The target is a bacterial peptidyl-prolyl cis-trans isomerase.

Target sequence: MITLQTTFGDIKLELDFEKAPKTAANFKQYAEDGFYNGTIFHRVIDGFMIQGGGMTEDMKEKDSRDPIENEADNGLANNTGTIAMARTMDPHSASAQFFINVKDNDFLNHTGKNTQGWGYCVFGKVVEGMDVVNKIKGVPTGNSGFHQDVPKEPVLINNVIVEG

Starting nanobody, numbered sequentially along the chain: QLQLVESGGGLVQAGGSLRLSCTASGFTYAMGWFRQGPGKEREFVASILVIRGKTYYADSVKGRFTISRDNAKNTLYLQMNSLKSEDTAVYYCAARKGSEFSPGPDYYYWGKGTRVTVSS

Predicted complex (target, then binder):
């Protein structure tokens, strides 16, 4: 169990080490290292997802470890309340940033090992604190420099608790 | 309305070199190259994060291809060395405007592509 202690309250996550072993282990290691402490949810889109874990309040990205293999072919769907890895254009480029789905986002699911079909790797789900997620998804947002959909008031991850 | 204009494709002999260019009409957070060979699906080649300069390469091109960017000109380059017949493809410039790390297939902008043919 991993708990994100945010500005709006706690979000408790159950990770899927069976279906996303590398991804779940990677996320747990960032949490244990304190990497997420002081990061924000910097991209929030109501009706889609809330994204964080890579940026500090000043909108500077923290240096992350090398990227991991995309495990999106694991059969887990990007349904409401699931946690998945953000990445860039390379399907195997996820490192620290993650998002929580606030809608069933089936267009993010793996359909094949190609540019449009690799999808985004689900590696767990919210087991407590969906009310907190629902508060975060609805905060006022705007642009911060070139960044879009940035909460006008920072939504911090103050601490991450790793249990077991 | 972000526009991407590729150039530099052509016919080249195996072992040769070619340099592709792509000019973006505005600021982007990430740019990259994808390619589609005959009868194959579009695949990732290389990308660069615009602000931080971090680069990513497909295993098939590591050590042979170099991605770079001229930030003042919003121009992306792909230096392709030691070309092989399997590098024959249409090469597409791609860009991401809203975020360097972003879920969603609709956040990529694509150029029209430039053809590279590597003859043996």
């Amino acid at each position: 169990m991993i708990t994100l202690q945010t500005t709006f309250g706690d979000i408790k996550l159950e990770l899927d080490f069976e279906k996303a072993p590398k991804t779940a282990a990677n996320f747990k290691q960032y949490a244990e290292d304190g990497f997420y402490n002081g990061t924000i949810f910097h991209r929030v889109i109501d009706g889609f997802m809330i994204q964080g874990g890579g940026m500090t309040e000043d909108m500077k990205e923290k240096d992350s470890r090398d990227p991991i293999e995309n495990e999106a072919d694991n059969g887990l769907a990007n349904n409401t309340g699931t946690i998945a890895m953000a990445r860039t254009m390379d399907p195997h480029s996820a490192s620290a940033q993650f998002f929580i789905n606030v809608k069933d986002n089936d267009f993010l699911n793996h359909t094949g090992k190609n540019t449009q079909g690799w999808g985004y790797c689900v590696f767990g789900k919210v087991v407590e604190g969906m009310d907190v997620v629902n508060k975060i998804k609805g905060v006022p947002t705007g642009n911060s420099g070139f960044h879009q959909d940035v909460p006008k008031e920072p939504v911090l991850i103050n601490n991450v608790i790793v249990e077991g | 309305q972000l526009q991407l204009v590729e150039s530099g494709g052509g016919l080249v002999q195996a072992g040769g070199s070619l340099r592709l260019s792509c000019t973006a009409s505005g600021f982007t957070y990430a740019m990259g190259w994808f390619r589609q060979g005959p009868g194959k699906e579009r695949e990732f080649v290389a990308s660069i994060l615009v602000i931080r300069g971090k680069t990513y390469y497909a295993d098939s091109v590591k050590g042979r291809f170099t991605i770079s960017r001229d930030n003042a000109k919003n121009t992306l380059y792909l230096q392709m060395n030691s070309l092989k017949s399997e590098d024959t493809a249409v090469y597409y410039c791609a860009a991401r405007k809203g975020s360097e790390f972003s879920p969603g297939p609709d956040y990529y902008y694509w150029g029209k592509g430039t053809r590279v043919t590597v003859s043996s």

All structures and mutation effects here are inferred from computer predictions rather than measured.

## Positions 27 and 102

Is complex formation favoured or disfavoured by changing the binder's Phe27 to Ser and Ser102 to Leu? Disfavoured, the model predicts. In the starting design, our first reference, Phe27 rests against the target's Phe146, while Ser102 hydrogen-bonds with the target's Arg43, Arg87 and Tyr120. The mutant cannot be placed reliably, and either mutation could be responsible.

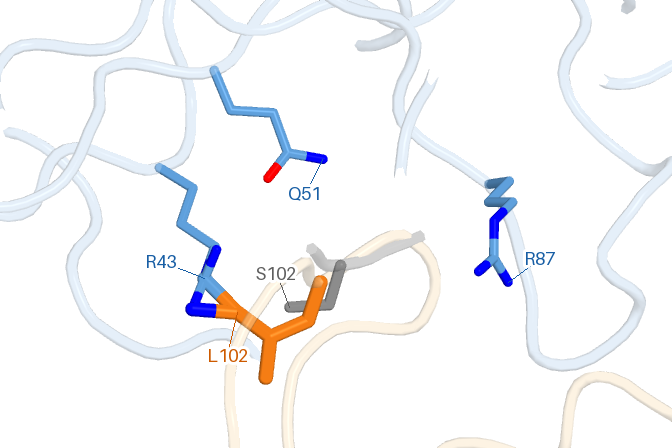
Ser102 to Leu, with the old side chain in gray, the new one in orange, and the target's Arg43, Gln51 and Arg87 in blue. Throughout, dashed lines are the polar contacts of just the one model drawn; the text counts only contacts that most of the models share.

## Positions 101 and 105

Is the interaction likely to be reinforced by Phe101 to Asp with Pro105 to Lys? No, it is predicted to be undermined. Phe101 lies against the target's Ala86, Arg87, Thr88 and Gln97, and Pro105 against its Phe107. Charges may be poor substitutes for this nonpolar packing, though the mutant's pose is too uncertain to show it.

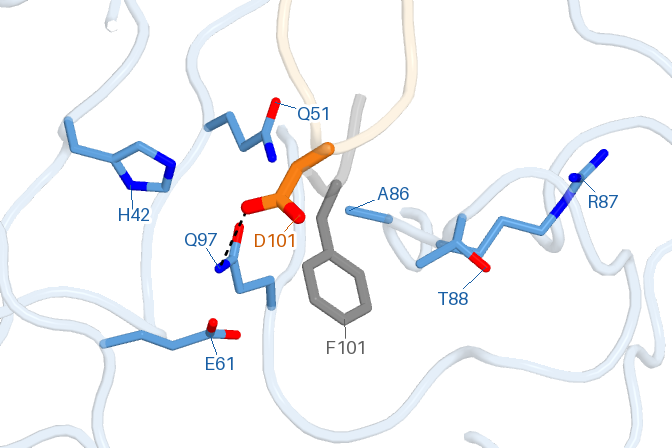
Phe101 to Asp, among target residues including Ala86, Arg87, Thr88 and Gln97.

## Position 52

What's the predicted binding outcome of Arg52 to Ser? A large improvement, and this mutant becomes the reference. Arginine forms salt bridges with the target's Glu61 and Asp63, whereas serine only grazes Glu61. Meanwhile, the binder's Lys54 gains a hydrogen bond to the target's Ser64. Perhaps the smaller residue lets the loop settle more comfortably, outweighing the lost salt bridges.

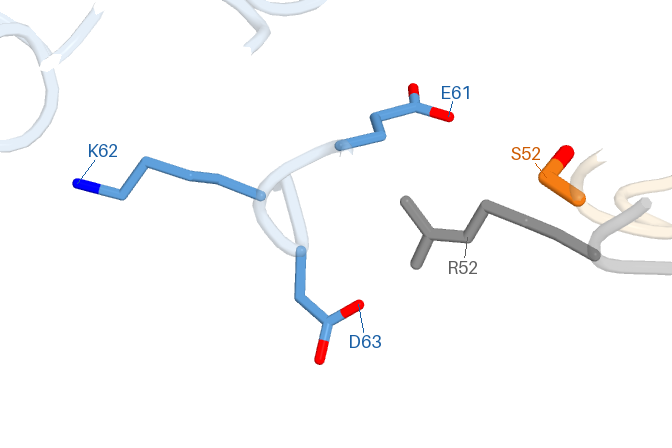
Arg52 to Ser, beside the target's Glu61, Lys62 and Asp63.

## Position 103

A quick check on Pro103 to Trp: gain, loss, or wash? A large predicted loss. Proline nestles among the target's Phe48, Met49, Phe99, Leu108 and Tyr120, its backbone hydrogen-bonded to the target's Arg43. With tryptophan, no dependable pose emerges. The double ring is probably too big for this hydrophobic pocket.

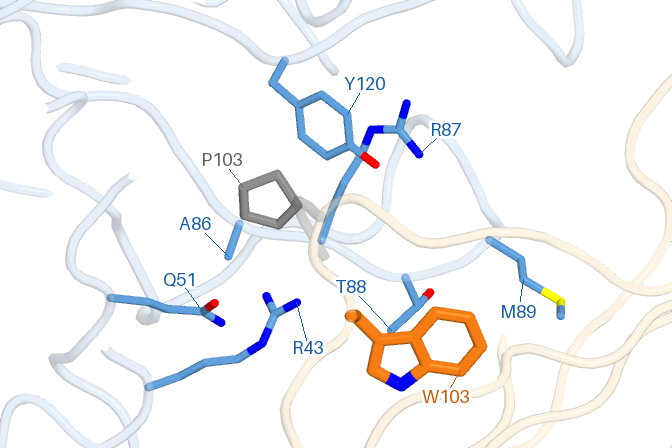
Pro103 to Trp, laid onto the reference pose, with target residues including Arg43 and Tyr120.

## Positions 29 and 101

Do Tyr29 to His and Phe101 to Tyr favour or disfavour complex formation? They strongly favour it in the prediction, and both join the reference. His29 keeps a hydrogen bond to the backbone of the target's Phe146 but gives up the packing there. Tyr101 trades a backbone hydrogen bond to the target's Gln51 for a side-chain bond to its Glu61, a natural partner for a hydroxyl. The binder's Lys54 also leaves the target's Ser64 to form a salt bridge with Glu61. Since the mutations arrive together, neither can take sole credit.

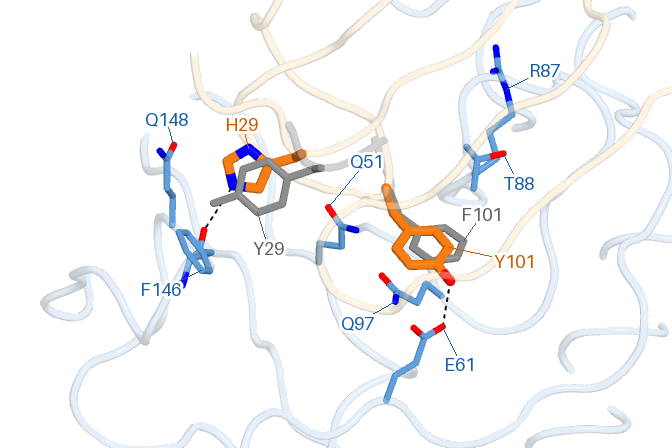
Phe101 to Tyr and Tyr29 to His, with target residues including Glu61, Gln97 and Phe146.

## Aspartate at 98

Should we expect Gly98 to Asp to reinforce the interaction? No, the model suggests it is undermined. Glycine only brushes the target's Arg43 and Gln148. Aspartate makes a salt bridge with Arg43, but the binder's Ala94 loses contact with the target's Met89. The new charge pair may not repay the loss of glycine's backbone freedom.

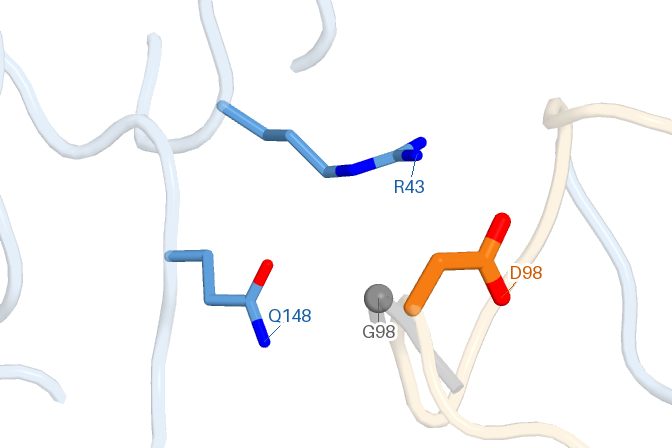
Gly98 to Asp, with the target's Arg43 and Gln148.

## Position 51

What does Ile51 to Leu do to predicted binding? There is no meaningful shift, so isoleucine stays. Both side chains lean on the target's Phe146 and His147, which seem content with either branching pattern in a hydrophobic residue of this size.

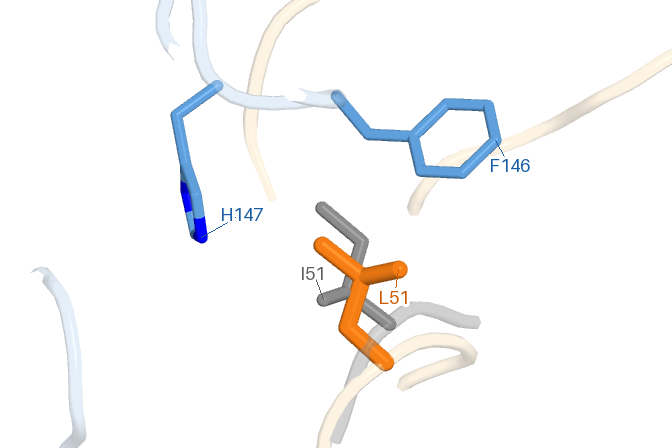
Ile51 to Leu, beside the target's Phe146 and His147.

## Position 49

Is Leu49 to Asn a gain, a loss, or a wash? A heavy loss, by prediction. Leucine sits against the target's Thr88, and the asparagine mutant has no trustworthy placement. The two side chains are similar in size, so the likely trouble is a polar amide where a nonpolar surface is needed.

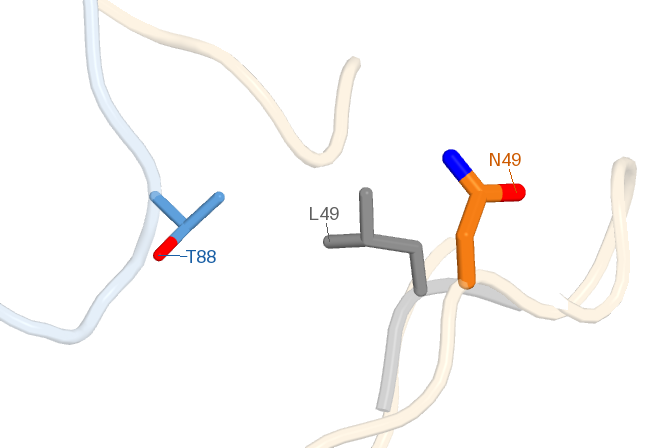
Leu49 to Asn, beside the target's Thr88.

## Positions 102 and 103

Is the complex favoured or disfavoured by Ser102 to Tyr with Pro103 to Tyr? Strongly disfavoured, as modelled. Position 102 keeps its backbone bond with the target's Arg87 but loses its side-chain bond to the target's Tyr120. Tyr103 reaches the target's Arg43 and Phe48, yet lacks proline's contacts with Met49, Ala86, Phe99 and Leu108 there. The enlarged loop apparently no longer seats in the pocket.

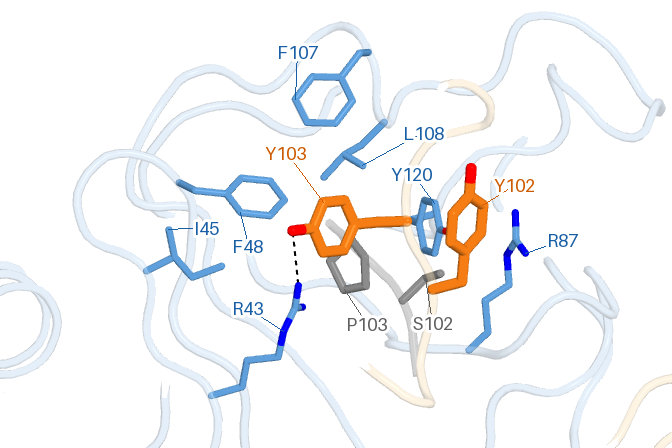
Ser102 to Tyr and Pro103 to Tyr, with target residues including Arg43, Phe48, Arg87 and Tyr120.

## Glutamate at 98

Is Gly98 to Glu likely to strengthen the interaction? No, it is predicted to weaken it greatly. Where glycine lightly meets the target's Arg43 and Gln148, glutamate finds no lasting partner. The binder's His29 gains packing against the target's Phe146, but its Ile51, Ala94 and Pro103 lose the target's His147, Met89 and Ala86, respectively. Both acidic replacements may disturb how this loop sits.

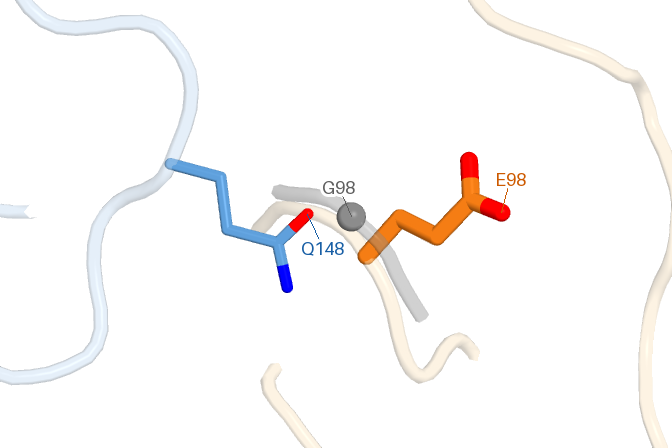
Gly98 to Glu, with the target's Gln148.

## Position 107

What binding outcome should we expect from Tyr107 to Ser? A predicted improvement, which is carried into the reference. Neither the tyrosine nor the serine touches the target consistently, so the contacts do not explain this result.

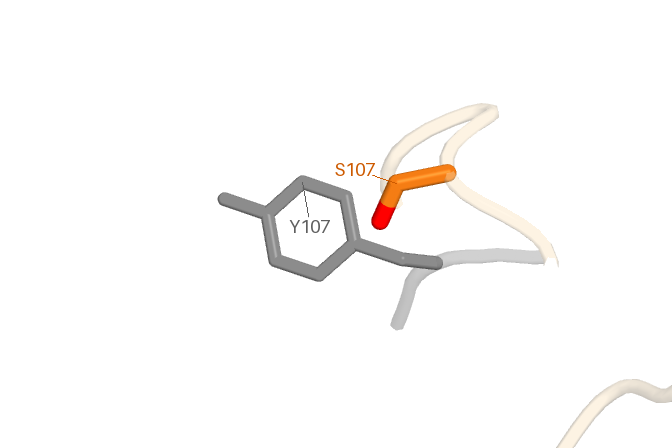
Tyr107 to Ser, with no target residue near enough to draw.

## Position 47

Now Ser47 to Ile: gain, loss, or wash? A computed loss. Both residues contact the target's Met89, but in the mutant the binder's Phe44 loses Met89 and its Leu49 loses the target's Thr88. The branched side chain may crowd these neighbours, and a new salt bridge from the binder's Lys54 to the target's Asp63 does not appear to compensate.

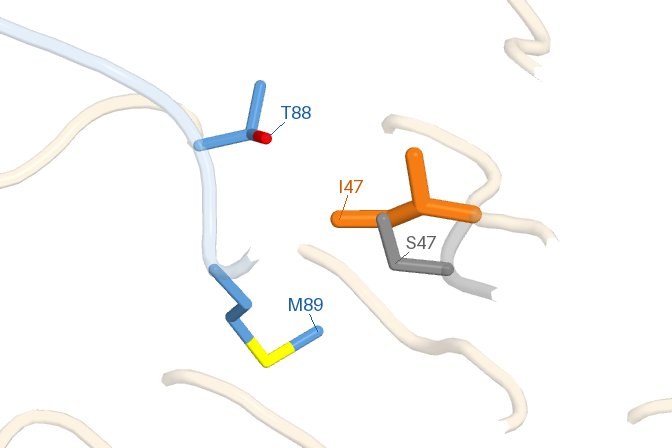
Ser47 to Ile, beside the target's Thr88 and Met89.

## Positions 95 and 101

Does pairing Ala95 to Gln with Tyr101 to His favour or disfavour the complex? The prediction sharply disfavours it. Position 95 hardly meets the target's Met89 either way. His101 still hydrogen-bonds to the target's Glu61 and adds a backbone bond to its Gln51, but loses tyrosine's packing against Glu61 and Arg87. The binder's Phe27 and His29 also lose packing contacts. A hydrogen bond to Glu61 seems insufficient by itself, though Gln95 may share the blame.

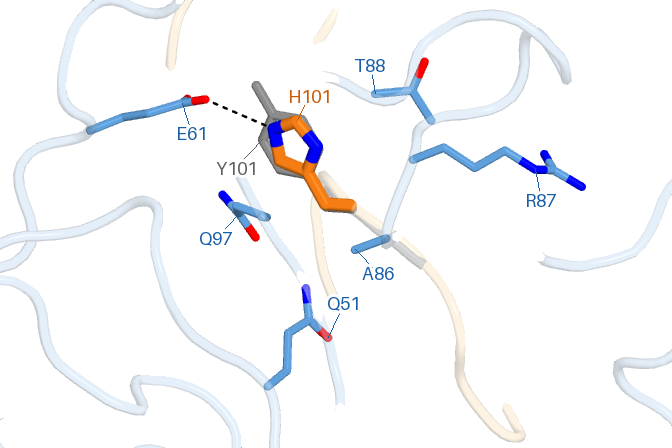
Tyr101 to His, with target residues including Gln51, Glu61 and Arg87.

## Positions 98 and 101

Are Gly98 to Pro and Tyr101 to Phe likely to reinforce the interaction? No, the model has it badly undermined. Pro98 presses more closely than glycine on the target's Gln148, while Phe101 retains the ring packing but cannot hydrogen-bond to the target's Glu61. The binder's His29 and Ser47 lose the target's Gln148 and Met89, respectively. A stiffer backbone, the missing hydroxyl, or both could account for this.

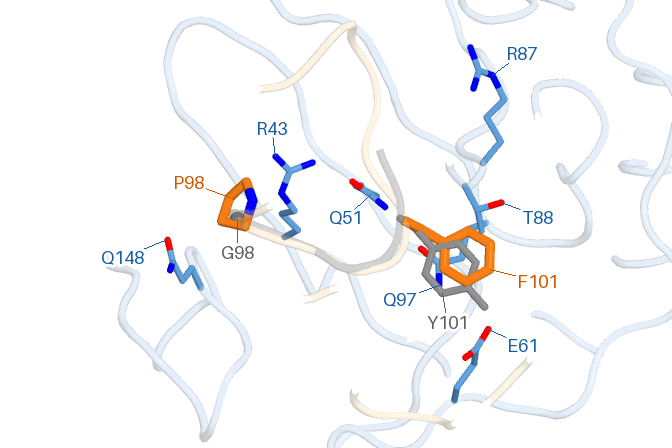
Gly98 to Pro and Tyr101 to Phe, with target residues including Arg43, Glu61 and Gln148.

## Arginine at 106

How does predicted binding respond to Asp106 to Arg? It shows no meaningful shift, and the reference stands. The charge is reversed, but neither side chain has a stable partner on the target, which probably explains why it matters so little.

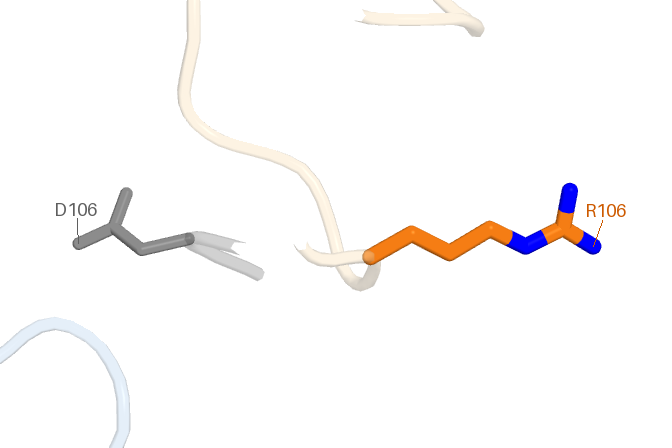
Asp106 to Arg, with the old binder laid onto the new pose and no target residue close enough to show.

## Histidine at 106

Gain, loss, or wash for Asp106 to His? A wash in the model. A small acid becomes a largely neutral ring, and like the aspartate, that ring makes no persistent contact with the target.

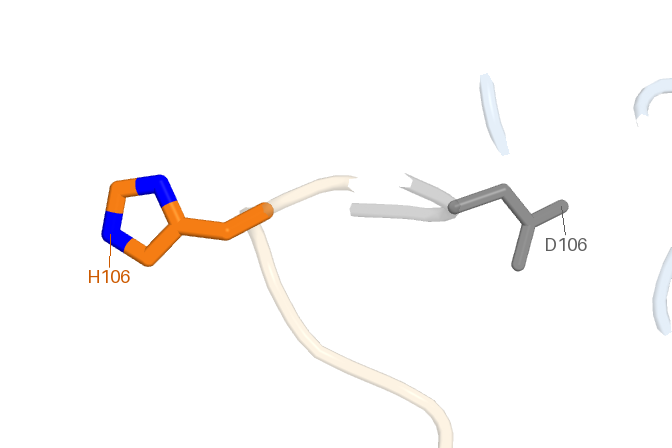
Asp106 to His, with the old binder superimposed on the new pose and no target residue within drawing range.

## Positions 105 and 108

Is complex formation favoured or disfavoured by Pro105 to Val with Tyr108 to Gly? It is predicted to be disfavoured. Proline only skims the target's Phe107, whereas valine rests on its Phe48. Gly108 gives up tyrosine's contact with the target's Met89, and the binder's Pro103 loses the target's Ala86. Lost packing or a floppier loop could be the cause, and we cannot separate the two mutations.

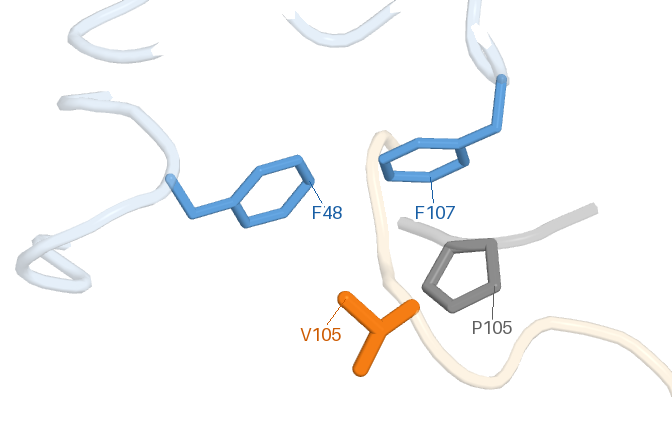
Pro105 to Val, with the target's Phe48 and Phe107.

## Serine at 106

Is the interaction likely to be reinforced by Asp106 to Ser? No, the prediction leaves it about as it is. Neither residue engages the target steadily. Taken with arginine and histidine, serine suggests that this position tolerates a range of sizes and charges.

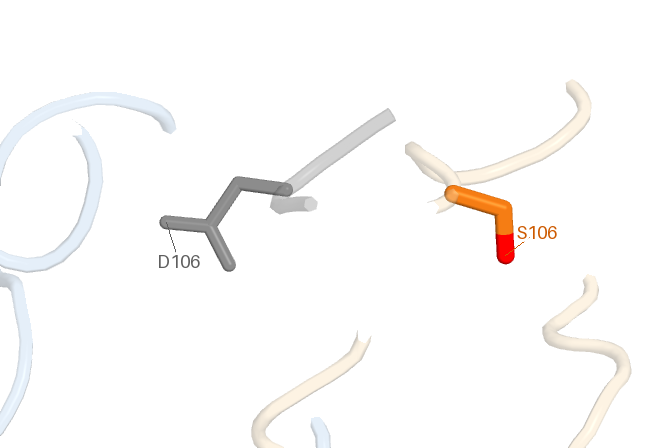
Asp106 to Ser, with the old binder overlaid on the new pose and no target residue near enough to appear.

## What the target wants

The best design overall carries Tyr29 to His, Arg52 to Ser, Phe101 to Tyr and Tyr107 to Ser. It is modelled with a confident interface and is predicted to bind far better than the start.

Final sequence: QLQLVESGGGLVQAGGSLRLSCTASGFTHAMGWFRQGPGKEREFVASILVISGKTYYADSVKGRFTISRDNAKNTLYLQMNSLKSEDTAVYYCAARKGSEYSPGPDSYYWGKGTRVTVSS

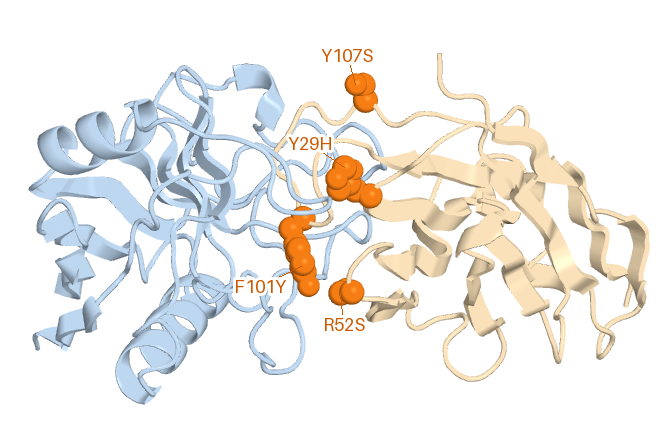
The final complex, with the target in pale blue, the binder in pale orange, and side chains that differ from the start as orange spheres.

The predictions favour an interface centred on binder positions 101 to 103. A compact proline at 103 fills the target's hydrophobic pocket around Phe48, Met49, Phe99 and Leu108. A small serine at 102 bonds with the target's Arg87 and Tyr120, and tyrosine at 101 offers both ring packing and a hydroxyl for the target's Glu61. The preferences at 101 and 102 rest on paired mutations.

Around that centre, the predictions favour leucine at binder position 49 against the target's Thr88, and a small residue at 47, with the binder's aromatic Phe34, Phe44 and Tyr108 gathered around the target's Met89. The binder's Phe27, His29 and Ile51 meet the target's Phe146 to Gln148 stretch, and leucine serves about as well at 51. Serine is preferred to arginine at 52 and, for reasons the contacts do not reveal, to tyrosine at 107. Position 106 accepts every replacement tried.

The predictions argue against bulky rings at 103, a polar amide at 49, and replacing Gly98 with an acid. They also caution against judging a mutation by its salt bridges: here a mutant that loses them improves, while mutants that gain one but shed packing fare worse.